The binder, an antibody Fv, covered a surface of the KEOPS complex subunit Pcc1 from Thermococci that spans a helix, a loop and the neighbouring strands. All structures here were computed, and every effect on binding came from calculation, not experiment.

Target sequence: MKPKRVQGKIVIEFPSEDIAEVVYTSVLYEHVSVPYRRSRVNFRREGRRIVLEIEANDSSAMRGTVNSYLRWIKVALDVLNI

Starting design: VH: QVQLQESGPGLVAPSQSLSITCTVSGFILTHYIVNWVRQPPGKGLEWLGMIAGGGYTSYNSALKSRLSISKDNSKSQVFLKMNSLHTDDTARYYCARQNLGRMLYWGQGTTLTVSS VL: DIVLTQSPASLSASVGETVTITCRASGNIDGNLAWYQQKQGKSPQLLVYSADDLEDGVPSRFSGSGSGTQYSLKINSLQPEDFGSYYCQHEKYPSATFGGGTKLEIK

A model of the two together, with the target as the first chain:
Amino acid sequence: MKPKRVQGKIVIEFPSEDIAEVVYTSVLYEHVSVPYRRSRVNFRREGRRIVLEIEANDSSAMRGTVNSYLRWIKVALDVLNI
Amino acid sequence: QVQLQESGPGLVAPSQSLSITCTVSGFILTHYIVNWVRQPPGKGLEWLGMIAGGGYTSYNSALKSRLSISKDNSKSQVFLKMNSLHTDDTARYYCARQNLGRMLYWGQGTTLTVSS
Amino acid sequence: DIVLTQSPASLSASVGETVTITCRASGNIDGNLAWYQQKQGKSPQLLVYSADDLEDGVPSRFSGSGSGTQYSLKINSLQPEDFGSYYCQHEKYPSATFGGGTKLEIK
């Protein structure tokens, strides 16, 4: 028997709202462009914070989803030379 | 509780422009994607476009040249604008909020009739 | 753009029967498919997401299945309240495409 879903929430706080907004906008493009069959994500900005709410089919899907979003955030920060 | 309510002009002449307002409550508009969907009388659902919490927009490619979606976060309102109306644009217009990529919350819709 | 073709366009069945509605995609959509029910004069309501996940509060007589380009909604033991229209939808950004719909009439 498989669990119906695995849930997680990640909050990332950045040094400023301006940084969070640039990262958010960059990652939002990836978020809306890449199909996810194994997970579903609410992705938002709250001031200096980026919030991910994730519902995944299993722990493997959760791990893959977290890794993808963190990788996209890192790329955005690298572009900002931070 | 999450609520969405559409309001619009009801009747518009061909070649004119449409503006429909979606007023939302029970959630913070900057946190969620809102979609626009229409349904002509006796016909199926047609996706028009969406606006993300940060303002990114995407549109149905067949209608993109005539559509504009915007919002006013301080008033909790999303706007659908459509130019160069035809009688074929007669439909019920809905706004719908996503949750985890699912259109779970729908307004009641507002009817637009395009008639000379 | 993905085109969704639903069949049948209309269907009549009796209370207690089991019906199946199909949705064919013009290309692989990897299970990113939802099913909606719309009763006369009402807004659409989500039944199924991710092809086979039942939305909370939806009766278990509804089930979705499929993969690739072929998807189905099955309604076991039809009830009077199941009468209405059913739409499949491709769950993808930046475009969300609906099927043409299936009108279910109960005799």
């Amino acid at each position: 028997m498989k669990p119906k879903r695995v849930q997680g929430k990640i909050v990332i706080e950045f040094p400023s709202e301006d940084i969070a907004e640039v990262v958010y906008t960059s990652v939002l493009y990836e978020h809306v462009s890449v199909p996810y069959r194994r997970s579903r994500v609410n992705f938002r900005r709250e001031g200096r914070r980026i919030v991910l709410e994730i519902e995944a089919n299993d722990s493997s899907a959760m791990r893959g989803t977290v890794n993808s979003y963190l990788r996209w955030i890192k790329v955005a920060l690298d572009v900002l030379n931070i | 509780q999450v609520q969405l309510q559409e309001s619009g002009p009801g009747l518009v002449a061909p070649s004119q422009s449409l503006s429909i307002t979606c007023t939302v409550s029970g959630f913070i508009l900057t946190h969620y994607i809102v979609n626009w969907v229409r349904q002509p009388p006796g016909k199926g659902l047609e996706w028009l476009g969406m606006i993300a919490g940060g303002g990114y927009t995407s549109y149905n490619s067949a209608l993109k040249s005539r559509l504009s979606i915007s919002k006013d976060n301080s008033k909790s309102q999303v706007f659908l604008k459509m130019n160069s109306l035809h009688t074929d644009d007669t439909a019920r217009y809905y706004c719908a909020r996503q949750n985890l990529g699912r259109m779970l919350y729908w307004g009641q819709g507002t009817t637009l009739t395009v008639s000379s | 753009d993905i085109v969704l073709t639903q069949s049948p366009a209309s269907l009549s069945a009796s209370v207690g029967e089991t019906v199946t509605i199909t949705c064919r995609a013009s290309g692989n959509i990897d299970g990113n498919l939802a099913w909606y029910q719309q009763k006369q004069g009402k807004s659409p309501q989500l039944l199924v997401y991710s092809a086979d996940d039942l939305e909370d509060g939806v009766p278990s007589r509804f089930s979705g299945s499929g993969s690739g380009t072929q998807y189905s909604l099955k309604i076991n033991s039809l009830q009077p309240e199941d009468f209405g229209s059913y739409y499949c939808q491709h769950e993808k950004y930046p475009s969300a495409t609906f099927g043409g719909g299936t009108k279910l009439e109960i005799k």

Residues were numbered sequentially along each chain, not by an antibody convention. At the start, heavy-chain CDR-H2 lay against target Y24, L28 and V32, and CDR-H3 ran along target R40 to N42. The light chain reached target R5, V32, S33, Y36 and R40.

In the first round, the predicted interaction between the target and the light-chain L54F variant suffered. The CDR-L2 leucine had made no steady target contact, and the variant could not be placed with confidence, so contacts did not explain the loss.

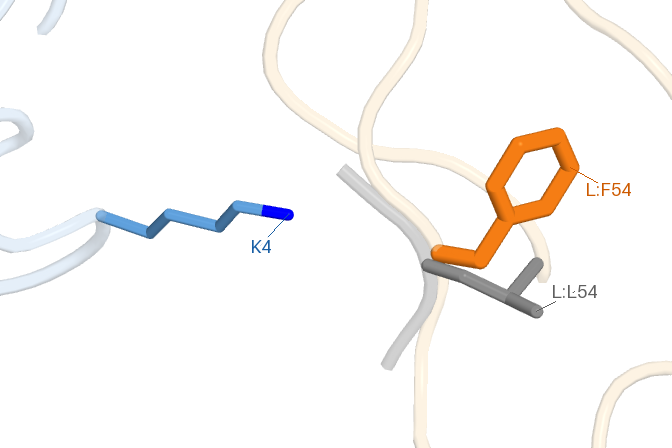
Light-chain L54F near target K4, with the old side chain gray, the new one orange and target residues blue. Here and below, any dashes link polar atoms that lie close in one sampled model; the text follows the consensus of the predictions, so the two can differ.

With heavy-chain R102P, the binder was predicted to bind much less strongly. This CDR-H3 arginine had only grazed target R40 and E55, and no reliable pose emerged with proline. Proline restricts the backbone and may have distorted the loop carrying heavy-chain L100 and G101.

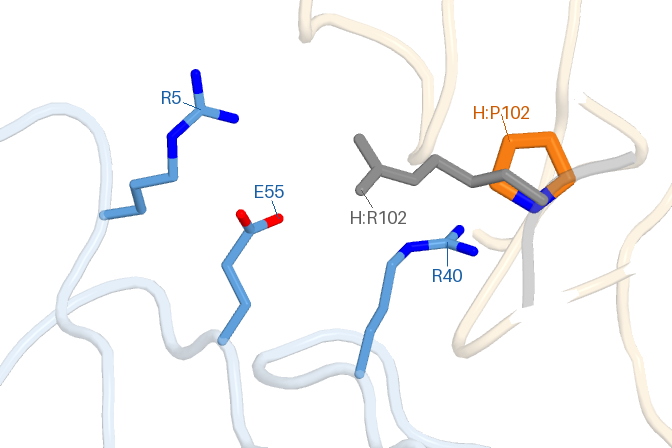
Heavy-chain R102P, laid onto the earlier pose, with target R5, R40 and E55.

Under light-chain S50E, modelled binding was severely impaired. The CDR-L2 serine had hydrogen-bonded to target R40. Glutamate could in principle pair with that arginine, but the variant's placement was uncertain. Perhaps a longer acid fitted poorly where light-chain E91 already supplied a salt bridge.

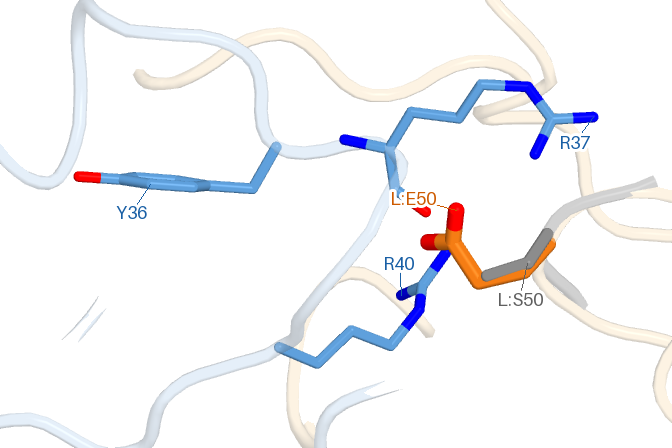
Light-chain S50E, laid onto the earlier pose, with target Y36, R37 and R40.

Light-chain P94N, in CDR-L3, strongly favored predicted binding and became the best design so far. Proline had made no steady contact, whereas asparagine packed against target V32 and hydrogen-bonded to its backbone. The pose shifted, adding hydrogen bonds from heavy-chain G101 to target Y36 and from light-chain N32 to target R40, while heavy-chain L100 lost its bond to target N42. Both the new amide and a freer loop may have helped.

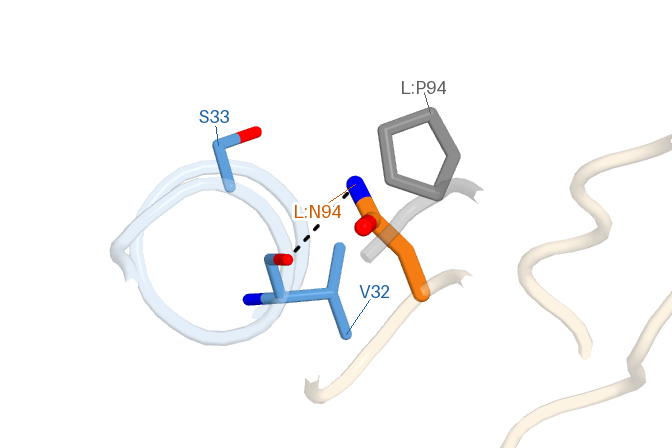
Light-chain P94N with target V32 and S33.

Light-chain K92G+N94R was computed to be affinity-lowering. Glycine, like lysine, only brushed target Y36. Arginine still packed on target V32 but lacked asparagine's bond to the backbone. That loss was a plausible cause, although the two substitutions were not separated.

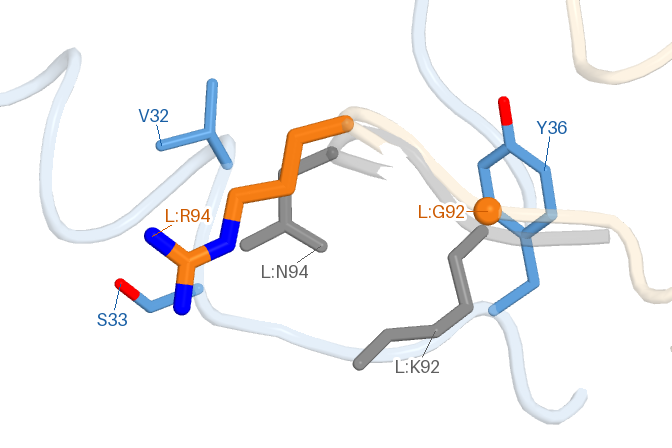
Light-chain K92G+N94R with target V32, S33 and Y36.

The modelled interaction between the target and the light-chain N32Y variant suffered badly. This CDR-L1 asparagine had packed on target Y36 and hydrogen-bonded to its backbone and to target R40. Tyrosine yielded no trustworthy pose and was possibly too large for the space.

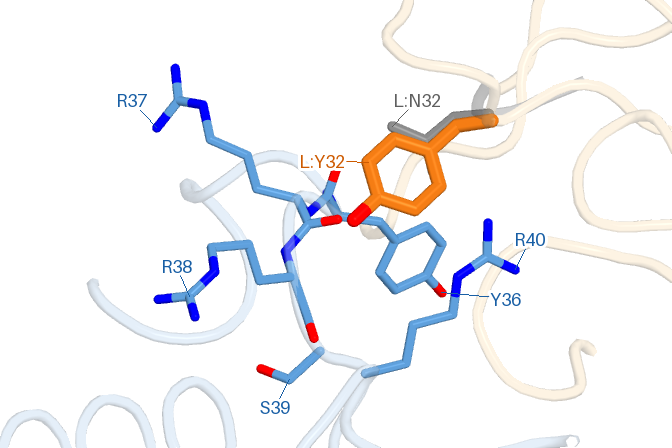
Light-chain N32Y, laid onto the earlier pose, with target Y36 through R40.

With heavy-chain Y56F+L100I, the binder was expected to bind far less strongly. Y56 had rested on target L28, Y29 and V32, while L100 had packed on target R40, V41, N42 and E55 and bonded to R40 through its backbone. The pair removed a hydroxyl and moved a branch closer to the backbone, but the uncertain pose left their shares unknown.

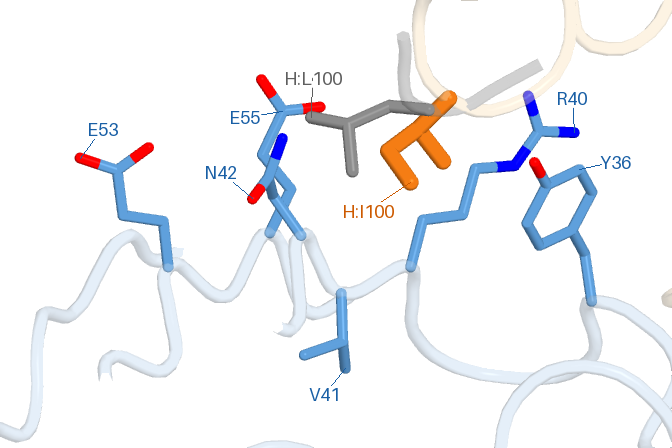
Heavy-chain L100I from the paired variant, laid onto the earlier pose, with target Y36, R40, V41, N42, E53 and E55.

Under heavy-chain L100W, predicted binding was greatly impaired, and the complex could not be modelled confidently. Leucine had lain close against the target's strands, and a broad indole ring probably could not settle in its place.

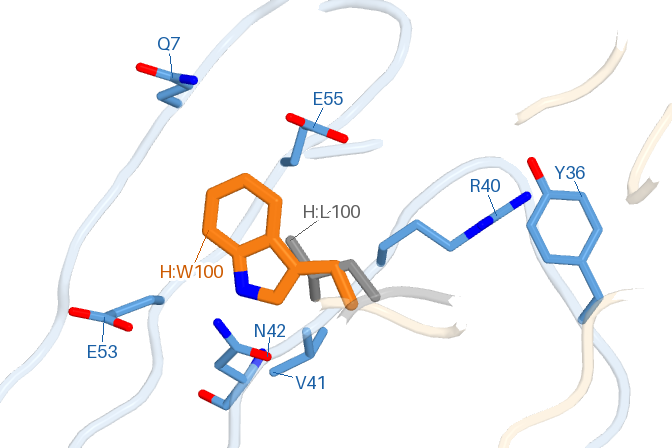
Heavy-chain L100W with target residues including R40, V41, N42 and E55.

Heavy-chain N99Y + light-chain N32D strongly disfavored computed binding. The first replaced the asparagine that hydrogen-bonded to target N42. The second put an acid, unable to donate a side-chain hydrogen bond, beside the backbone of target Y36. With no dependable pose, neither could be singled out.

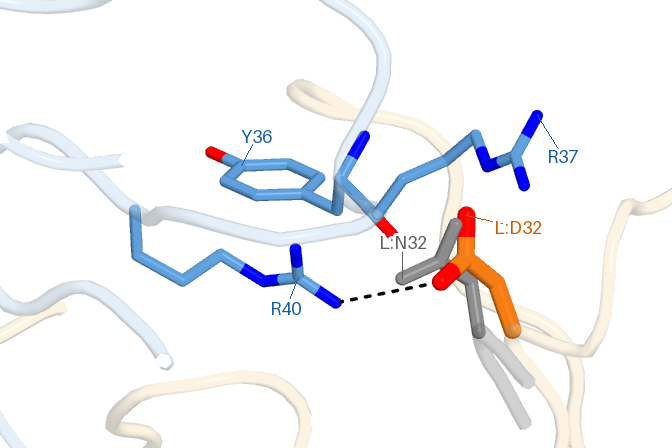
Light-chain N32D from the paired variant, with target Y36, R37 and R40.

Heavy-chain G55R + light-chain N32H was predicted to be affinity-preserving and was not carried forward. Heavy-chain position 55 made no steady contact with either side chain. Histidine kept the packing on target Y36 but lost asparagine's hydrogen bonds, and heavy-chain G54 lost its bond to target Y24. Fit against Y36 may therefore have mattered more at light-chain position 32 than those bonds did.

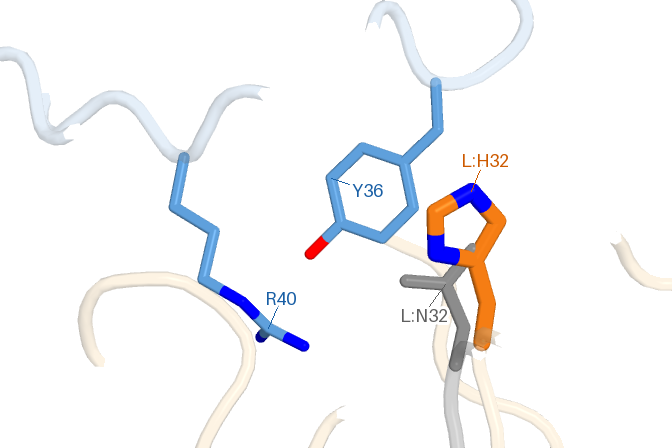
Light-chain N32H from the paired variant, with target Y36 and R40.

The predicted interaction between the target and the heavy-chain T30D variant benefited, making it the best design so far. The CDR-H1 threonine had grazed target R44, and aspartate made no steady contact. A backbone hydrogen bond to target Y24 passed from heavy-chain G54 to G53. Longer-range attraction to R44 was conceivable, but the contacts did not explain the gain.

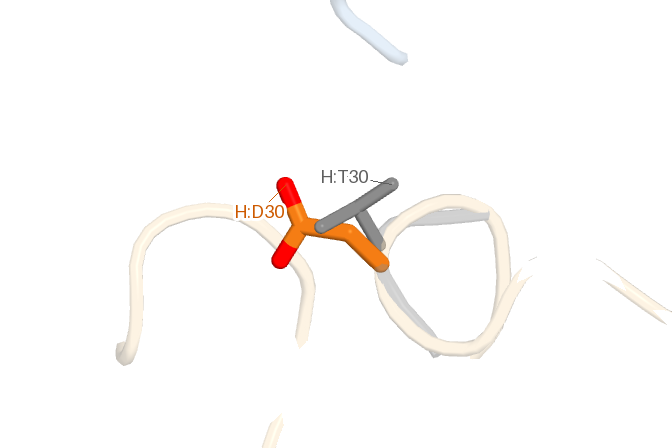
Heavy-chain T30D, with no target residue close enough to be drawn.

With heavy-chain G53V, the binder was predicted to bind much less strongly. Valine kept glycine's backbone bond to target Y24 and added packing on target Y24 and R44. However, heavy-chain H31 lost its bond to target N42, and light-chain N94 lost its bond to target V32. The added bulk may have nudged the binder out of position.

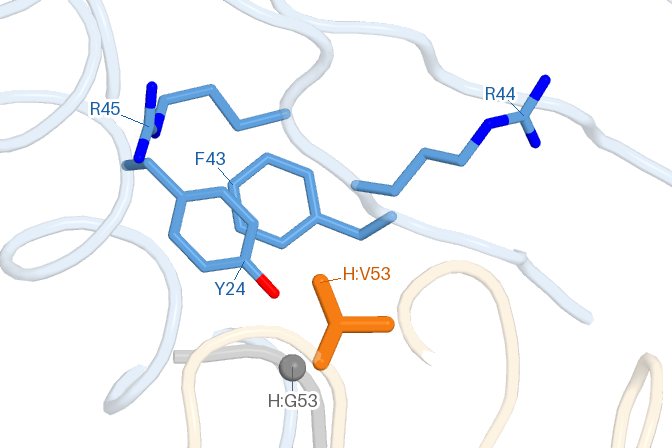
Heavy-chain G53V with target Y24, F43, R44 and R45.

Under heavy-chain G101K + light-chain E91F, modelled binding was sharply impaired, with no convincing pose. G101 had bonded through its backbone to target Y36, and E91 had packed on Y36 and formed a salt bridge with target R40. Adding a positive charge and removing a negative one near that arginine probably worked against the pair.

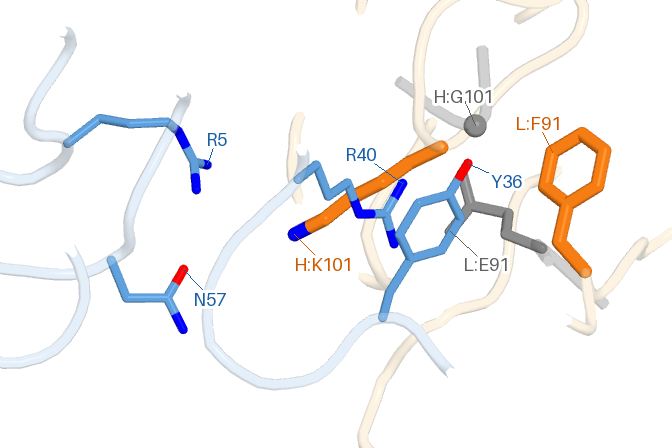
Heavy-chain G101K + light-chain E91F, laid onto the earlier pose, with target R5, Y36, R40 and N57.

Light-chain Y93F, in CDR-L3, strongly disfavored predicted binding. Tyrosine had packed on target H31, V32, V34 and Y36 and hydrogen-bonded to the backbone of target V41. Phenylalanine kept most of the packing but lost that bond, and light-chain S50 lost its bond to target R40. The hydroxyl apparently anchored the ring and helped to hold the surrounding interface.

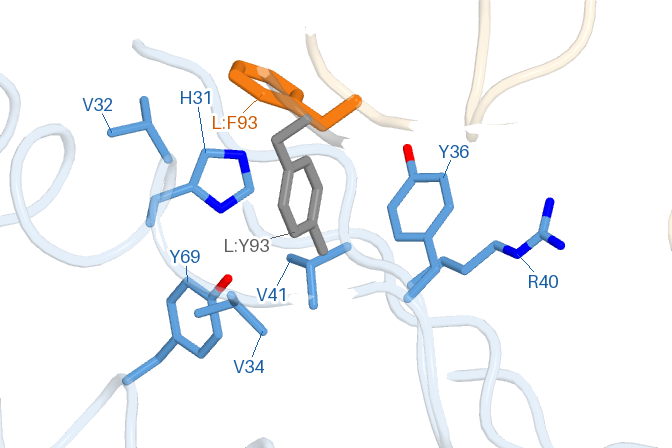
Light-chain Y93F with target residues including H31, V32, V34, Y36 and V41.

Heavy-chain Q98L + light-chain K92E was computed to be affinity-enhancing and became the best design so far. Leucine gave up glutamine's hydrogen bond to target Y36, while glutamate gained one through its backbone where lysine had only brushed that residue. Heavy-chain L100 and G101 regained backbone bonds to target N42 and R40, respectively, though some bonds elsewhere disappeared. The charge reversal may have suited this arginine-rich surface, but neither substitution was tested alone.

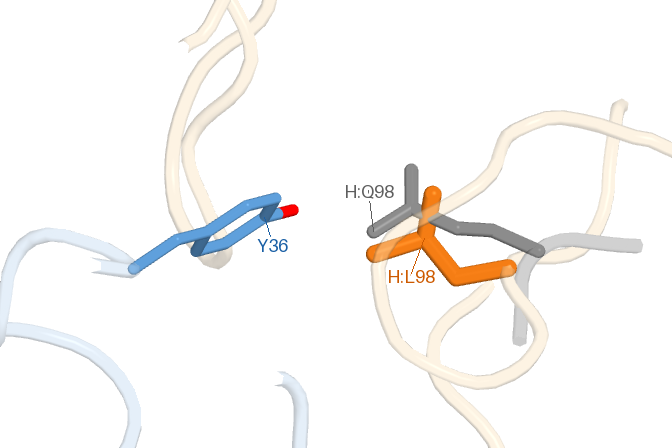
Heavy-chain Q98L from the paired variant, with target Y36.

The modelled interaction between the target and the heavy-chain G53S variant suffered. Glycine now only grazed target Y24 and L28, whereas serine bonded to Y24 through both backbone and side chain. Yet heavy-chain A52 came away from target L28, and light-chain Y93 from target V34. As with valine, local gains came with losses elsewhere, suggesting that this turn needed glycine's small size or flexibility.

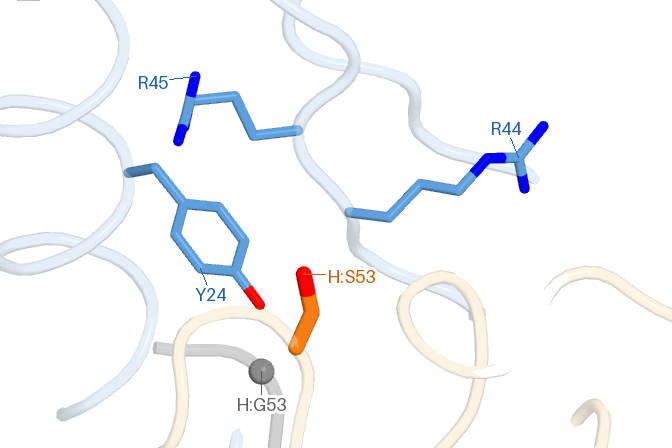
Heavy-chain G53S with target Y24, R44 and R45.

With light-chain E91Q+E92W, the binder was expected to bind less strongly. Glutamine lost the salt bridge to target R40, and tryptophan exchanged the backbone bond to target Y36 for packing on target P35. Heavy-chain L100 and G101 lost their bonds to R40, while heavy-chain R102 paired with target E55 but approached the like charges of target R5 and R40. Removing both acids probably left this basic patch poorly balanced.

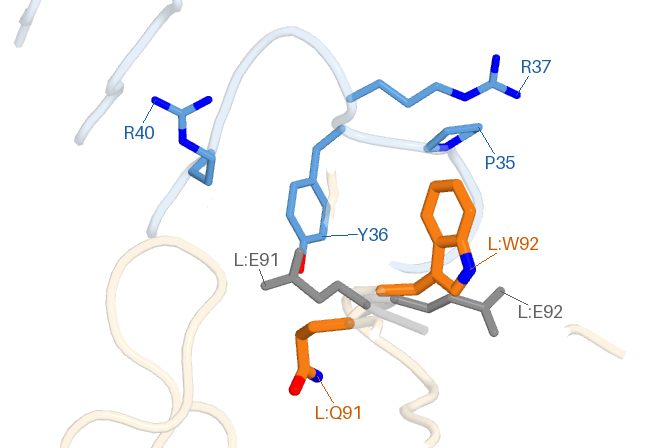
Light-chain E91Q+E92W with target P35, Y36, R37 and R40.

Under heavy-chain L100I alone, predicted binding was severely impaired. The pose shifted, and isoleucine packed on target R40, E53, I54 and E55 without leucine's backbone bonds to target R40 and N42. Heavy-chain N99 and G101 also lost bonds, to target N42 and Y36. Together with the tryptophan result, this suggested that leucine's shape mattered beyond its hydrophobicity.

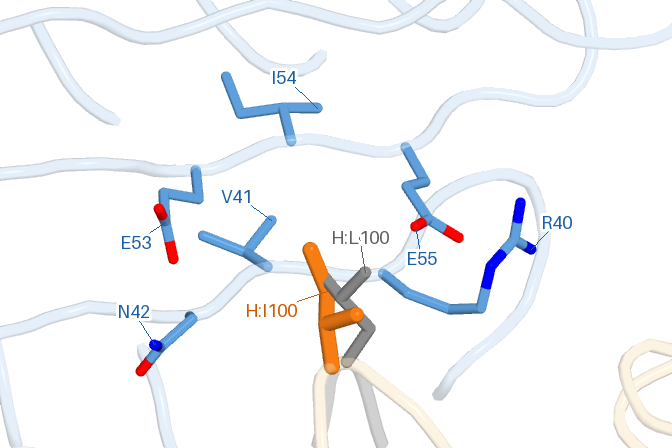
Heavy-chain L100I with target R40, V41, N42, E53, I54 and E55.

The best design overall carried heavy-chain T30D+Q98L and light-chain K92E+P94N. It had a confidently modelled interface and was predicted to bind far better than the starting design.

Final design: VH: QVQLQESGPGLVAPSQSLSITCTVSGFILDHYIVNWVRQPPGKGLEWLGMIAGGGYTSYNSALKSRLSISKDNSKSQVFLKMNSLHTDDTARYYCARLNLGRMLYWGQGTTLTVSS VL: DIVLTQSPASLSASVGETVTITCRASGNIDGNLAWYQQKQGKSPQLLVYSADDLEDGVPSRFSGSGSGTQYSLKINSLQPEDFGSYYCQHEEYNSATFGGGTKLEIK

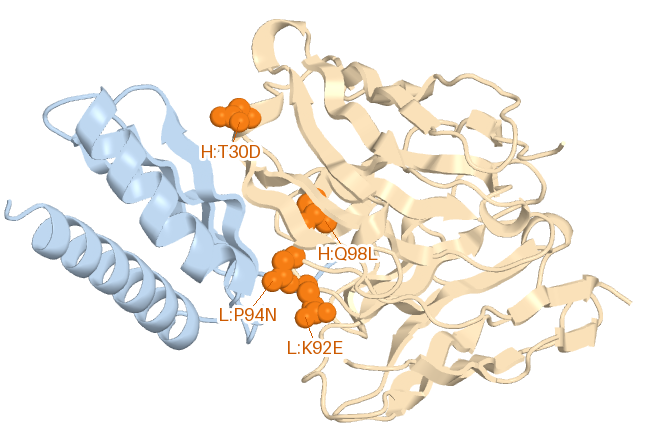
The whole final complex, with the target pale blue, the binder pale orange and side chains that differ from the start as orange spheres.

The predictions favored a binder that closely fitted target V32, Y36 and R40 to N42. On the heavy chain, this meant leucine at 100, flanked by N99 and G101 hydrogen-bonding to the target, with Y56 against the helix and glycine kept at 53. On the light chain, it meant tyrosine at 93 and asparagine at 94 to bond to the target's backbone, an acid at 91 and serine at 50 to hold target R40, and a modest side chain at 32 against target Y36. The acid at heavy-chain 30 was also favored, as was the pairing of light-chain E92 with heavy-chain L98.

The predictions disfavored proline at heavy-chain 102, isoleucine or tryptophan at heavy-chain 100, larger residues at heavy-chain 53, and loss of the light-chain Y93 hydroxyl. On the light chain they also disfavored tyrosine at 32, phenylalanine at 54 and glutamate at 50, so even on this basic surface the value of an acid depended on its position.